Designing an antibody Fv against PduM

The site on the microcompartment protein PduM, from Enterobacteriaceae, posed a problem of mixed chemistry. Its helices, strands and loops interspersed hydrophobic side chains with glutamines, hydroxyl groups and arginines, so a binder had to cover nonpolar surface while finding partners for any polar groups it buried. None of these binders was made or assayed, and all structures and binding effects were computed.

Target sequence: MNGERLQHVIEEVISRLQQRAQSSATLSVRQLREANLRFLLCQYSTLRILQVDLPLLEQIARRDSSDNTAAIIHEALAWGACIQLSVQHQLLSALPVTRLARLPLAFCDERGQPVILHPARLLSYADVARLRGETLVLSRRCVVTALAHDAASSRHIQLITQE

Starting Fv: VH: QVQLVQSGAEVKKPGASVKVSCKAFGYTSTDDFTHWVRQAPGQGLEWVGWISMDKDVTNYAQKFQGRVTMTRDTSISTAYMELSRLRSDDTAVYYCARQPQLRKSFRPDEYWGQGTMVTVSS VL: DIQMTQSPSSVSASVGDRVTIACRASQSNLNELNWYQQRPGKAPQLLIYANVMLQSGVPSRFSGSGSGTDFTLTINSLQPEDFATYYCQQLVGNLRTFGGGTKLEIK

Backbone model:
Amino acid sequence: MNGERLQHVIEEVISRLQQRAQSSATLSVRQLREANLRFLLCQYSTLRILQVDLPLLEQIARRDSSDNTAAIIHEALAWGACIQLSVQHQLLSALPVTRLARLPLAFCDERGQPVILHPARLLSYADVARLRGETLVLSRRCVVTALAHDAASSRHIQLITQE
Amino acid sequence: QVQLVQSGAEVKKPGASVKVSCKAFGYTSTDDFTHWVRQAPGQGLEWVGWISMDKDVTNYAQKFQGRVTMTRDTSISTAYMELSRLRSDDTAVYYCARQPQLRKSFRPDEYWGQGTMVTVSS
Amino acid sequence: DIQMTQSPSSVSASVGDRVTIACRASQSNLNELNWYQQRPGKAPQLLIYANVMLQSGVPSRFSGSGSGTDFTLTINSLQPEDFATYYCQQLVGNLRTFGGGTKLEIK
């Protein structure tokens, strides 16, 4: 392989990586189980998984390899994929916030509204000031400062507490 | 608030080229993409292609390959679509639509221009 | 080449009716399908993305369903502002294709 041919191959690989970086796919949990993960990740850098329920979230949080879907999600993370989990809004108060927040996962509700997990025991003004309209799920017994509360209210940020 | 303003209506002869601009206002991000969509009078929507604003990567519908060129100037937040070798069936309203790069939510907040009428007649 | 077949091409309905609009894709697709609404004289607006996700500000009477090659937009309890033309759009990789449109008219 001469230098011109090697340079052409390198340029083609770079072009494909740039196109992939701008590509995302949305899958149901069933579609994810049935998919060839390597084939998906060659085409898409970002996956949204629809309607993830609490049992699956718990298994993801534990890294429970007995569930095929949780294992697939952890494999995708290991390959560097961006993973977003769509969770019904009414389930947000029951999330295992501290464990899930340790994983490089993004969350949204059923309308695509961004959901931010806040595992710390304190919510300060600085935490809220960078947000615009997201839903913020607080860890158990998180203390919210008066300034943070006021900033969330004025920015229409919903605060969801754990039970 | 985000607003897309397109260049004014154009009347062209067959064989000529047209370049339509789409300038964004109230938009601070450069890592998004601009779609171009056209609609002939009384007809449906037809996707022409898109351009990434930060990476200058383009993707065109096969029908327009070889005739369309999309460019951008990020310093003035403006995207361009040039269509060459115009024919009478290129007469349409040309829309731009701009989608900010999704934060980790992947929600596609889309903003549309007002449309640019391009008329191709002899 | 990606082809989208949208049916019906037009439908007449009354306020309060339930309406369904179908799209069939020439290729199997995940959930990479959008629905657009276009009112007369206006630019199109995104209504539903990723098959089932409602765009911000879209009322819950709108819903998307289906998978693979067959997709449906449903409007429950039609309102006067819903009389418009609806387009599906399939996304395959970086390419997009609109369906032919469905004009929803007042009966």

HC and LC mark the binder's heavy and light chains, and residues without a prefix belong to PduM. Numbering is sequential along each chain rather than by an antibody scheme. Each mutant was compared with the template, the best design up to that point.

Mutant 1. LC E32→D shortened a CDR-L1 glutamate that lay against A25 and hydrogen-bonded to the T26 backbone. The edit was computed to be favorable and entered the template. The aspartate only grazed S24, but HC F33, HC H35 and HC W50 gained contacts with A21, Q22 and Q18, respectively, while some others were lost. The benefit may have come from a reseating of the heavy chain.

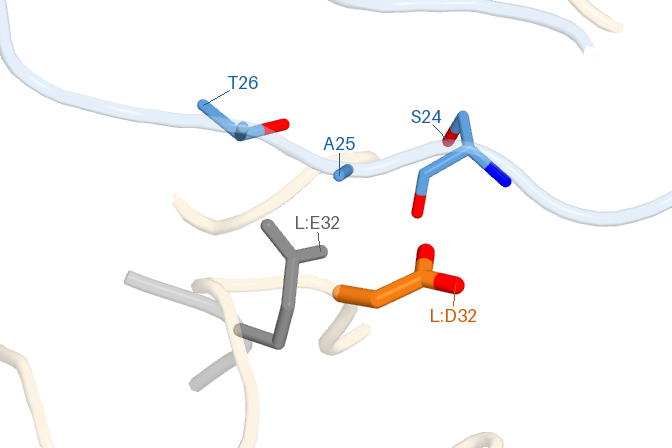
LC E32→D beside S24, A25 and T26, with the old side chain gray, the new one orange and target residues blue. These views use one predicted model apiece and draw its polar contacts as dashes; some don't hold up in repeat predictions, and the text doesn't count them.

Mutant 2. LC L30→I replaced a leucine that touched A25 and Y44 and shared a backbone hydrogen bond with T26. Predicted to be helpful, it was carried forward. The isoleucine met L27 and L40, and its backbone bonded to Y44. Moving the branch closer to the backbone probably suited this hydrophobic patch.

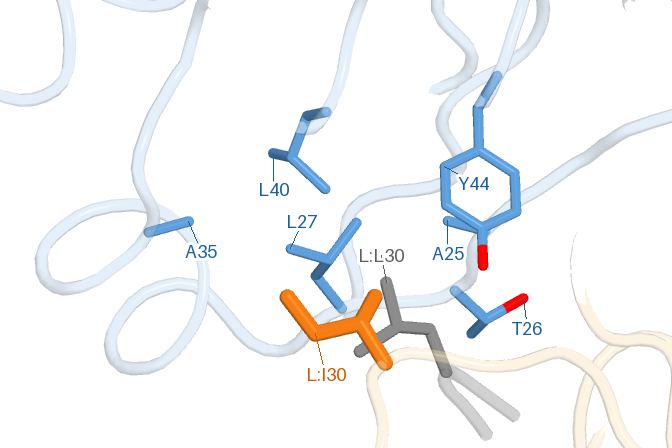
LC L30→I among A25, T26, L27, L40 and Y44.

Mutant 3. LC D32→Y removed an aspartate that, in the current template, hydrogen-bonded to S24 and T26 and formed a salt bridge with R48. This was computed to be strongly unfavorable. No reliable bound arrangement emerged, so lost charge pairing and crowding by the ring remained only possible explanations.

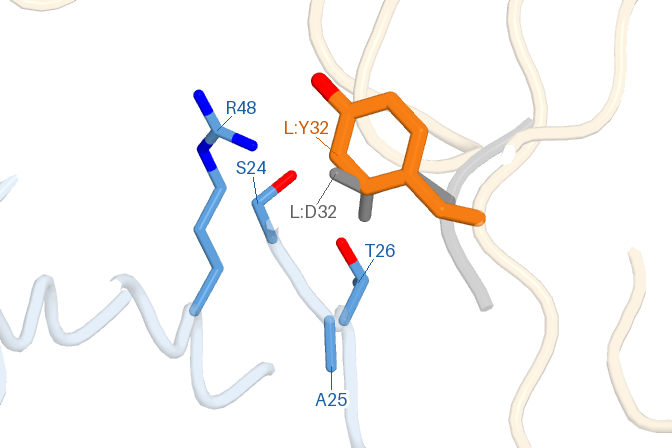
LC D32→Y laid onto the template's pose, with S24, A25, T26 and R48.

Mutant 4. LC N51→H changed a CDR-L2 asparagine resting on T26. The mutant was computed to be favorable and became the template. Histidine kept the same partner, so its own contacts did not explain the gain. The effect may have been indirect, as LC I30 gained a backbone hydrogen bond with T26 and LC N31 bonded to Y44.

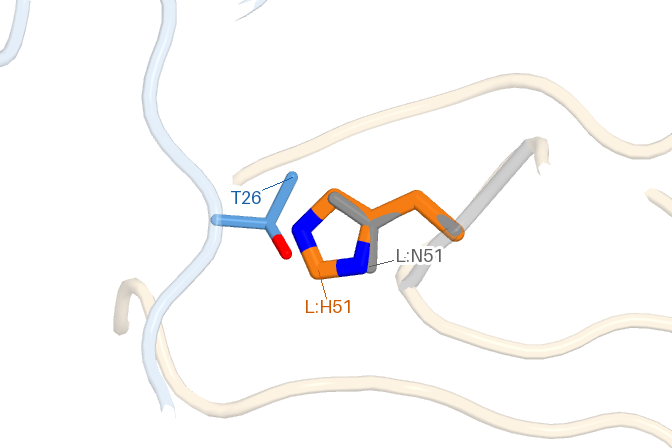
LC N51→H next to T26.

Mutant 5. LC D32→P replaced the aspartate paired with R48 and T26, whose backbone now also bonded to that of S24. The edit was predicted to be harmless but no improvement, and the template stayed. The Fv adopted a different pose, with proline against L77, G80, A81 and P104. The tie therefore gave no evidence that proline could do the aspartate's job.

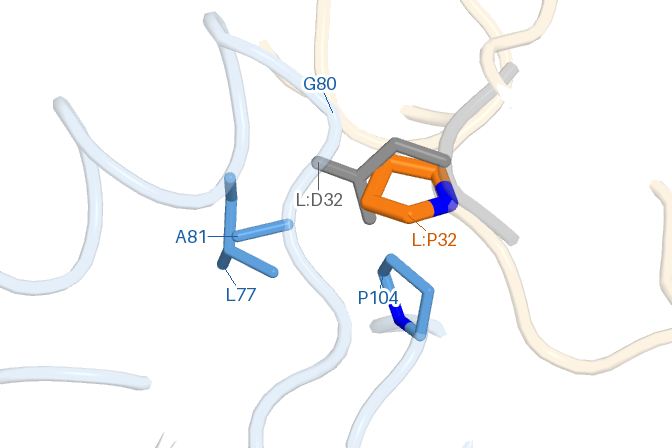
LC D32→P near L77, G80, A81 and P104, with the template laid onto the mutant's pose.

Mutant 6. LC D32→L put a nonpolar side chain of similar shape in place of the carboxylate held by S24, T26 and R48. It was predicted to be very harmful, and the Fv could not be placed with confidence. Shape alone apparently could not make up for the hydrogen bonds and charge.

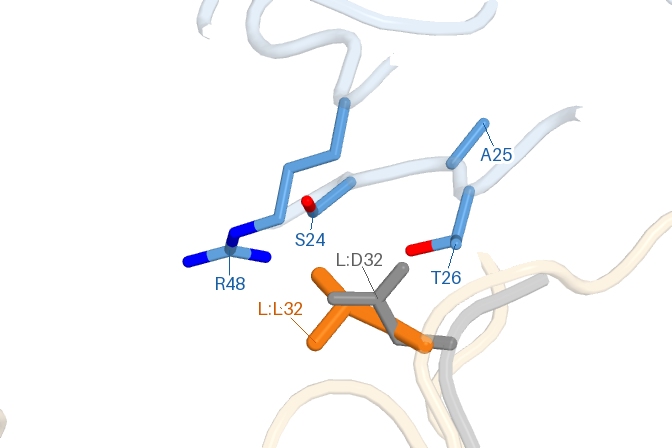
LC D32→L superimposed on the template's pose, beside S24, A25, T26 and R48.

Mutant 7. LC I30→T altered the residue that contacted A25, L27 and Y44 and paired with the T26 backbone. Computed to be unfavorable, it was dropped. Threonine retained A25 and Y44 but lost L27 and the backbone bond. Although branched like isoleucine, it was probably too small and polar for the patch.

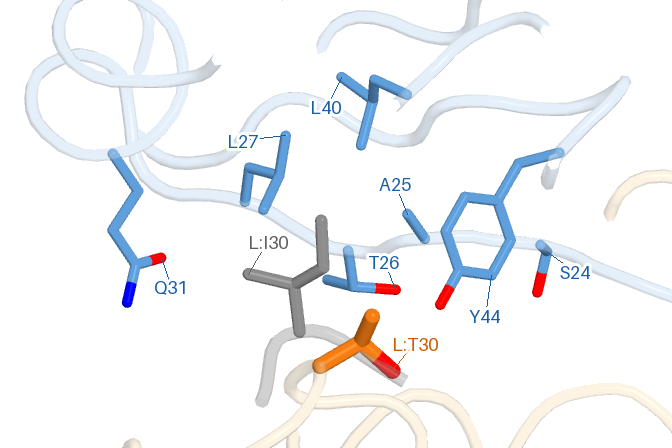
LC I30→T with A25, T26, L27 and Y44 among the surrounding residues.

Mutant 8. LC D32→F exchanged the partner of S24, T26 and R48 for a plain aromatic ring. The result was computed to be highly unfavorable, with no dependable pose to inspect. As with tyrosine and leucine, a bulky uncharged group seemed ill suited to this polar cluster.

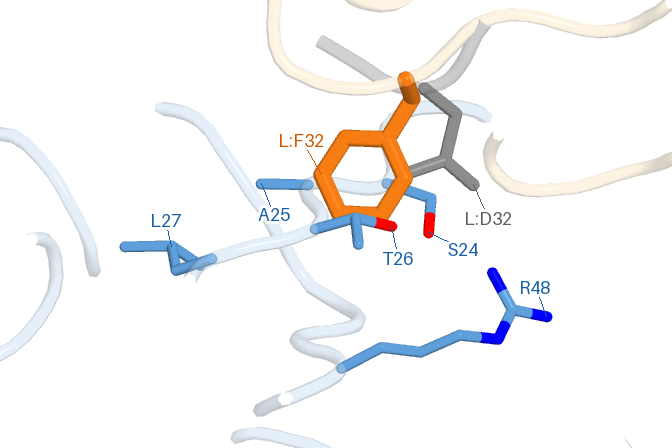
LC D32→F laid onto the template's pose, with S24 through L27 and R48.

Mutant 9. LC M53→L replaced a CDR-L2 methionine lying against C108 and G112. The effect was predicted to be neutral, and methionine stayed. Leucine kept both contacts and added R111, suggesting that this surface could accept more than one hydrophobic shape.

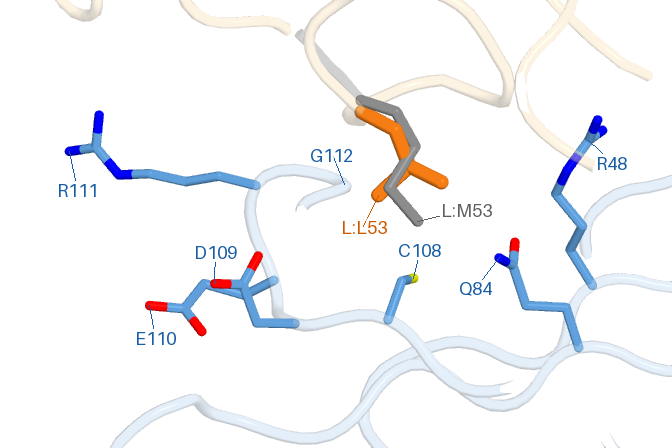
LC M53→L near R48, Q84 and C108 through G112.

Mutant 10. LC Y49→I changed a framework tyrosine that leaned on R48. The edit was predicted to be severely harmful. No trustworthy complex was obtained, which left the cause uncertain. A flat ring can lie along an arginine, and isoleucine may have been unable to give that support.

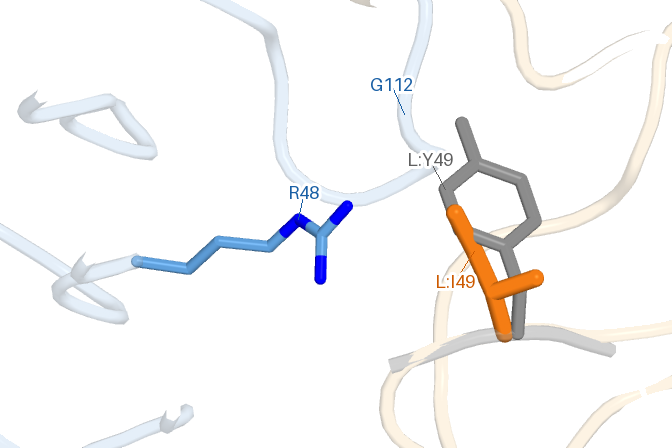
LC Y49→I placed on the template's pose, with R48 and G112.

Mutant 11. LC V52→Y enlarged a valine in contact with L50. This was computed to be unfavorable and was not kept. Tyrosine still touched L50, reached E110 and hydrogen-bonded to S86. These added contacts did not explain the decline, though crowding or burial of polar groups may have outweighed them.

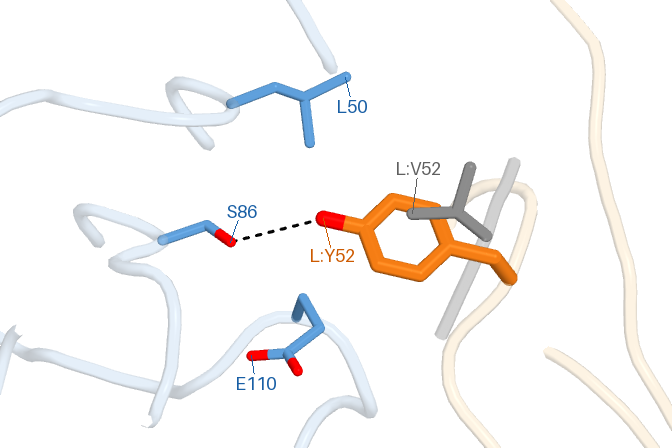
LC V52→Y beside L50, S86 and E110.

Mutant 12. LC M53→F put a ring where methionine met C108 and G112. It was predicted to be harmless, with no clear gain, so the template was unchanged. Phenylalanine additionally covered L50, S86, E110 and R111. There seemed to be room for a ring, but little reward for filling it.

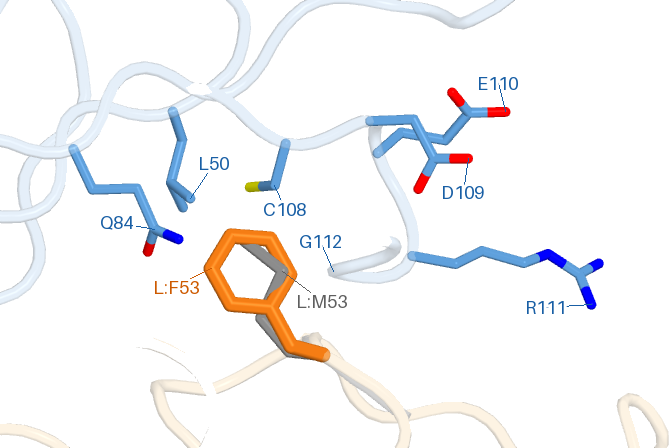
LC M53→F near L50, Q84 and C108 through G112.

Mutant 13. LC M53→Y replaced the same methionine over C108 and G112. Unlike phenylalanine, tyrosine was predicted to be harmful. It covered much the same surface and hydrogen-bonded to S86, but LC L54 lost its backbone bond with R111. Accommodating the hydroxyl may have shifted the loop.

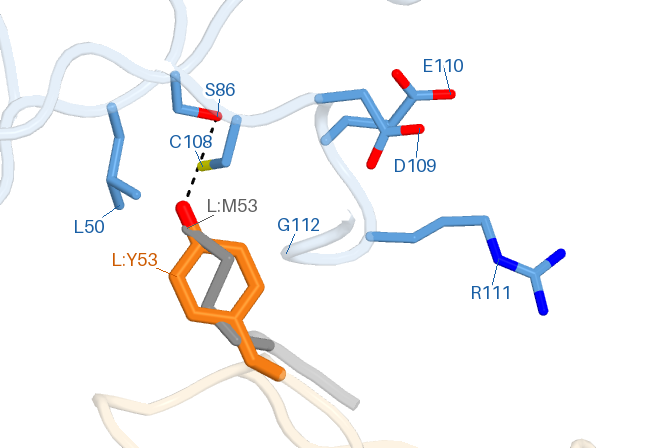
LC M53→Y near L50, S86 and C108 through G112.

Mutant 14. HC L102→H changed a CDR-H3 leucine that touched Q22. Computed to be favorable, the edit joined the template. Histidine made no consistent target contact, but HC F33 and HC W50 gained packing against Q18, and LC M53 against R48, while LC R96 lost a bond to the Q22 backbone. Removing leucine may have let the neighboring loops settle better.

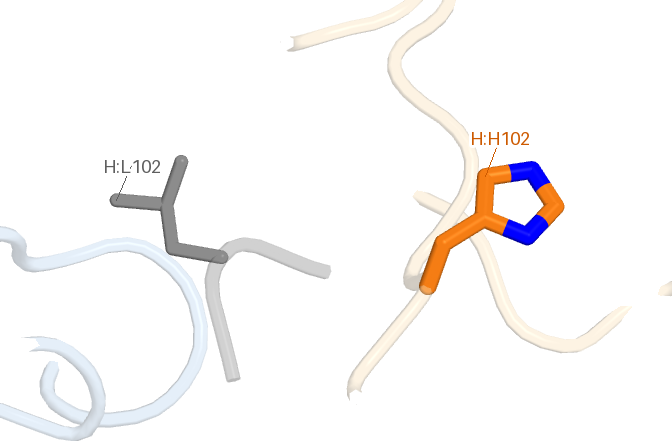
HC L102→H, with the previous binder laid onto the mutant's pose and no target residue near enough to draw.

Mutant 15. HC F33→T removed a CDR-H1 ring that spanned Q18, A21 and Q22. The edit was predicted to be harmful and was discarded. Threonine only brushed Q22, and HC H35 lost its hydrogen bond to that residue. The small side chain probably could not cover enough of the helix.

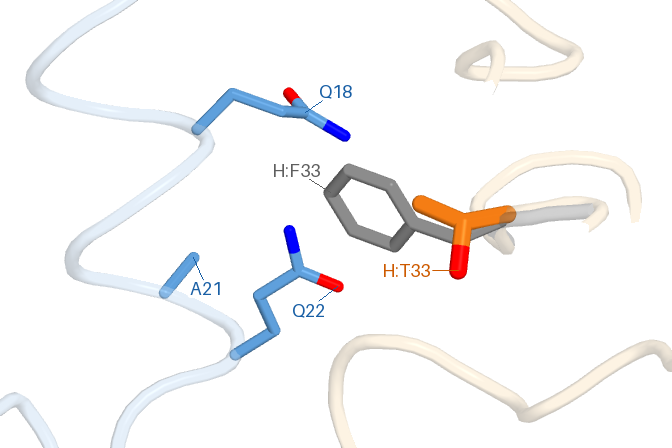
HC F33→T facing Q18, A21 and Q22.

The best design was mutant 14, carrying LC L30→I + LC E32→D + LC N51→H + HC L102→H. It was computed to be far more favorable than the starting Fv, and its interface was predicted with confidence.

Final Fv: VH: QVQLVQSGAEVKKPGASVKVSCKAFGYTSTDDFTHWVRQAPGQGLEWVGWISMDKDVTNYAQKFQGRVTMTRDTSISTAYMELSRLRSDDTAVYYCARQPQHRKSFRPDEYWGQGTMVTVSS VL: DIQMTQSPSSVSASVGDRVTIACRASQSNINDLNWYQQRPGKAPQLLIYAHVMLQSGVPSRFSGSGSGTDFTLTINSLQPEDFATYYCQQLVGNLRTFGGGTKLEIK

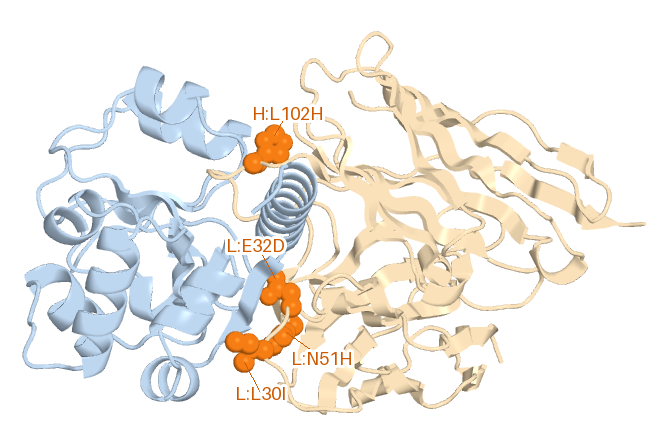
The final complex, with PduM pale blue, the Fv pale orange and side chains that differ from the start as orange spheres.

Against PduM, the predictions favored a short acidic residue at LC 32, facing S24, T26 and R48, and isoleucine at LC 30 over A25, L27 and Y44. They favored keeping aromatic rings at LC 49, against R48, and at HC 33, across the helix bearing Q18 and Q22. Histidine was preferred at LC 51 and HC 102, probably for indirect reasons. Valine suited LC 52, while LC 53 accepted methionine, leucine or phenylalanine. The predictions argued against bulky uncharged residues at LC 32, threonine at LC 30 or HC 33, isoleucine at LC 49, and tyrosine at LC 52 or LC 53, despite its added hydrogen bond to S86.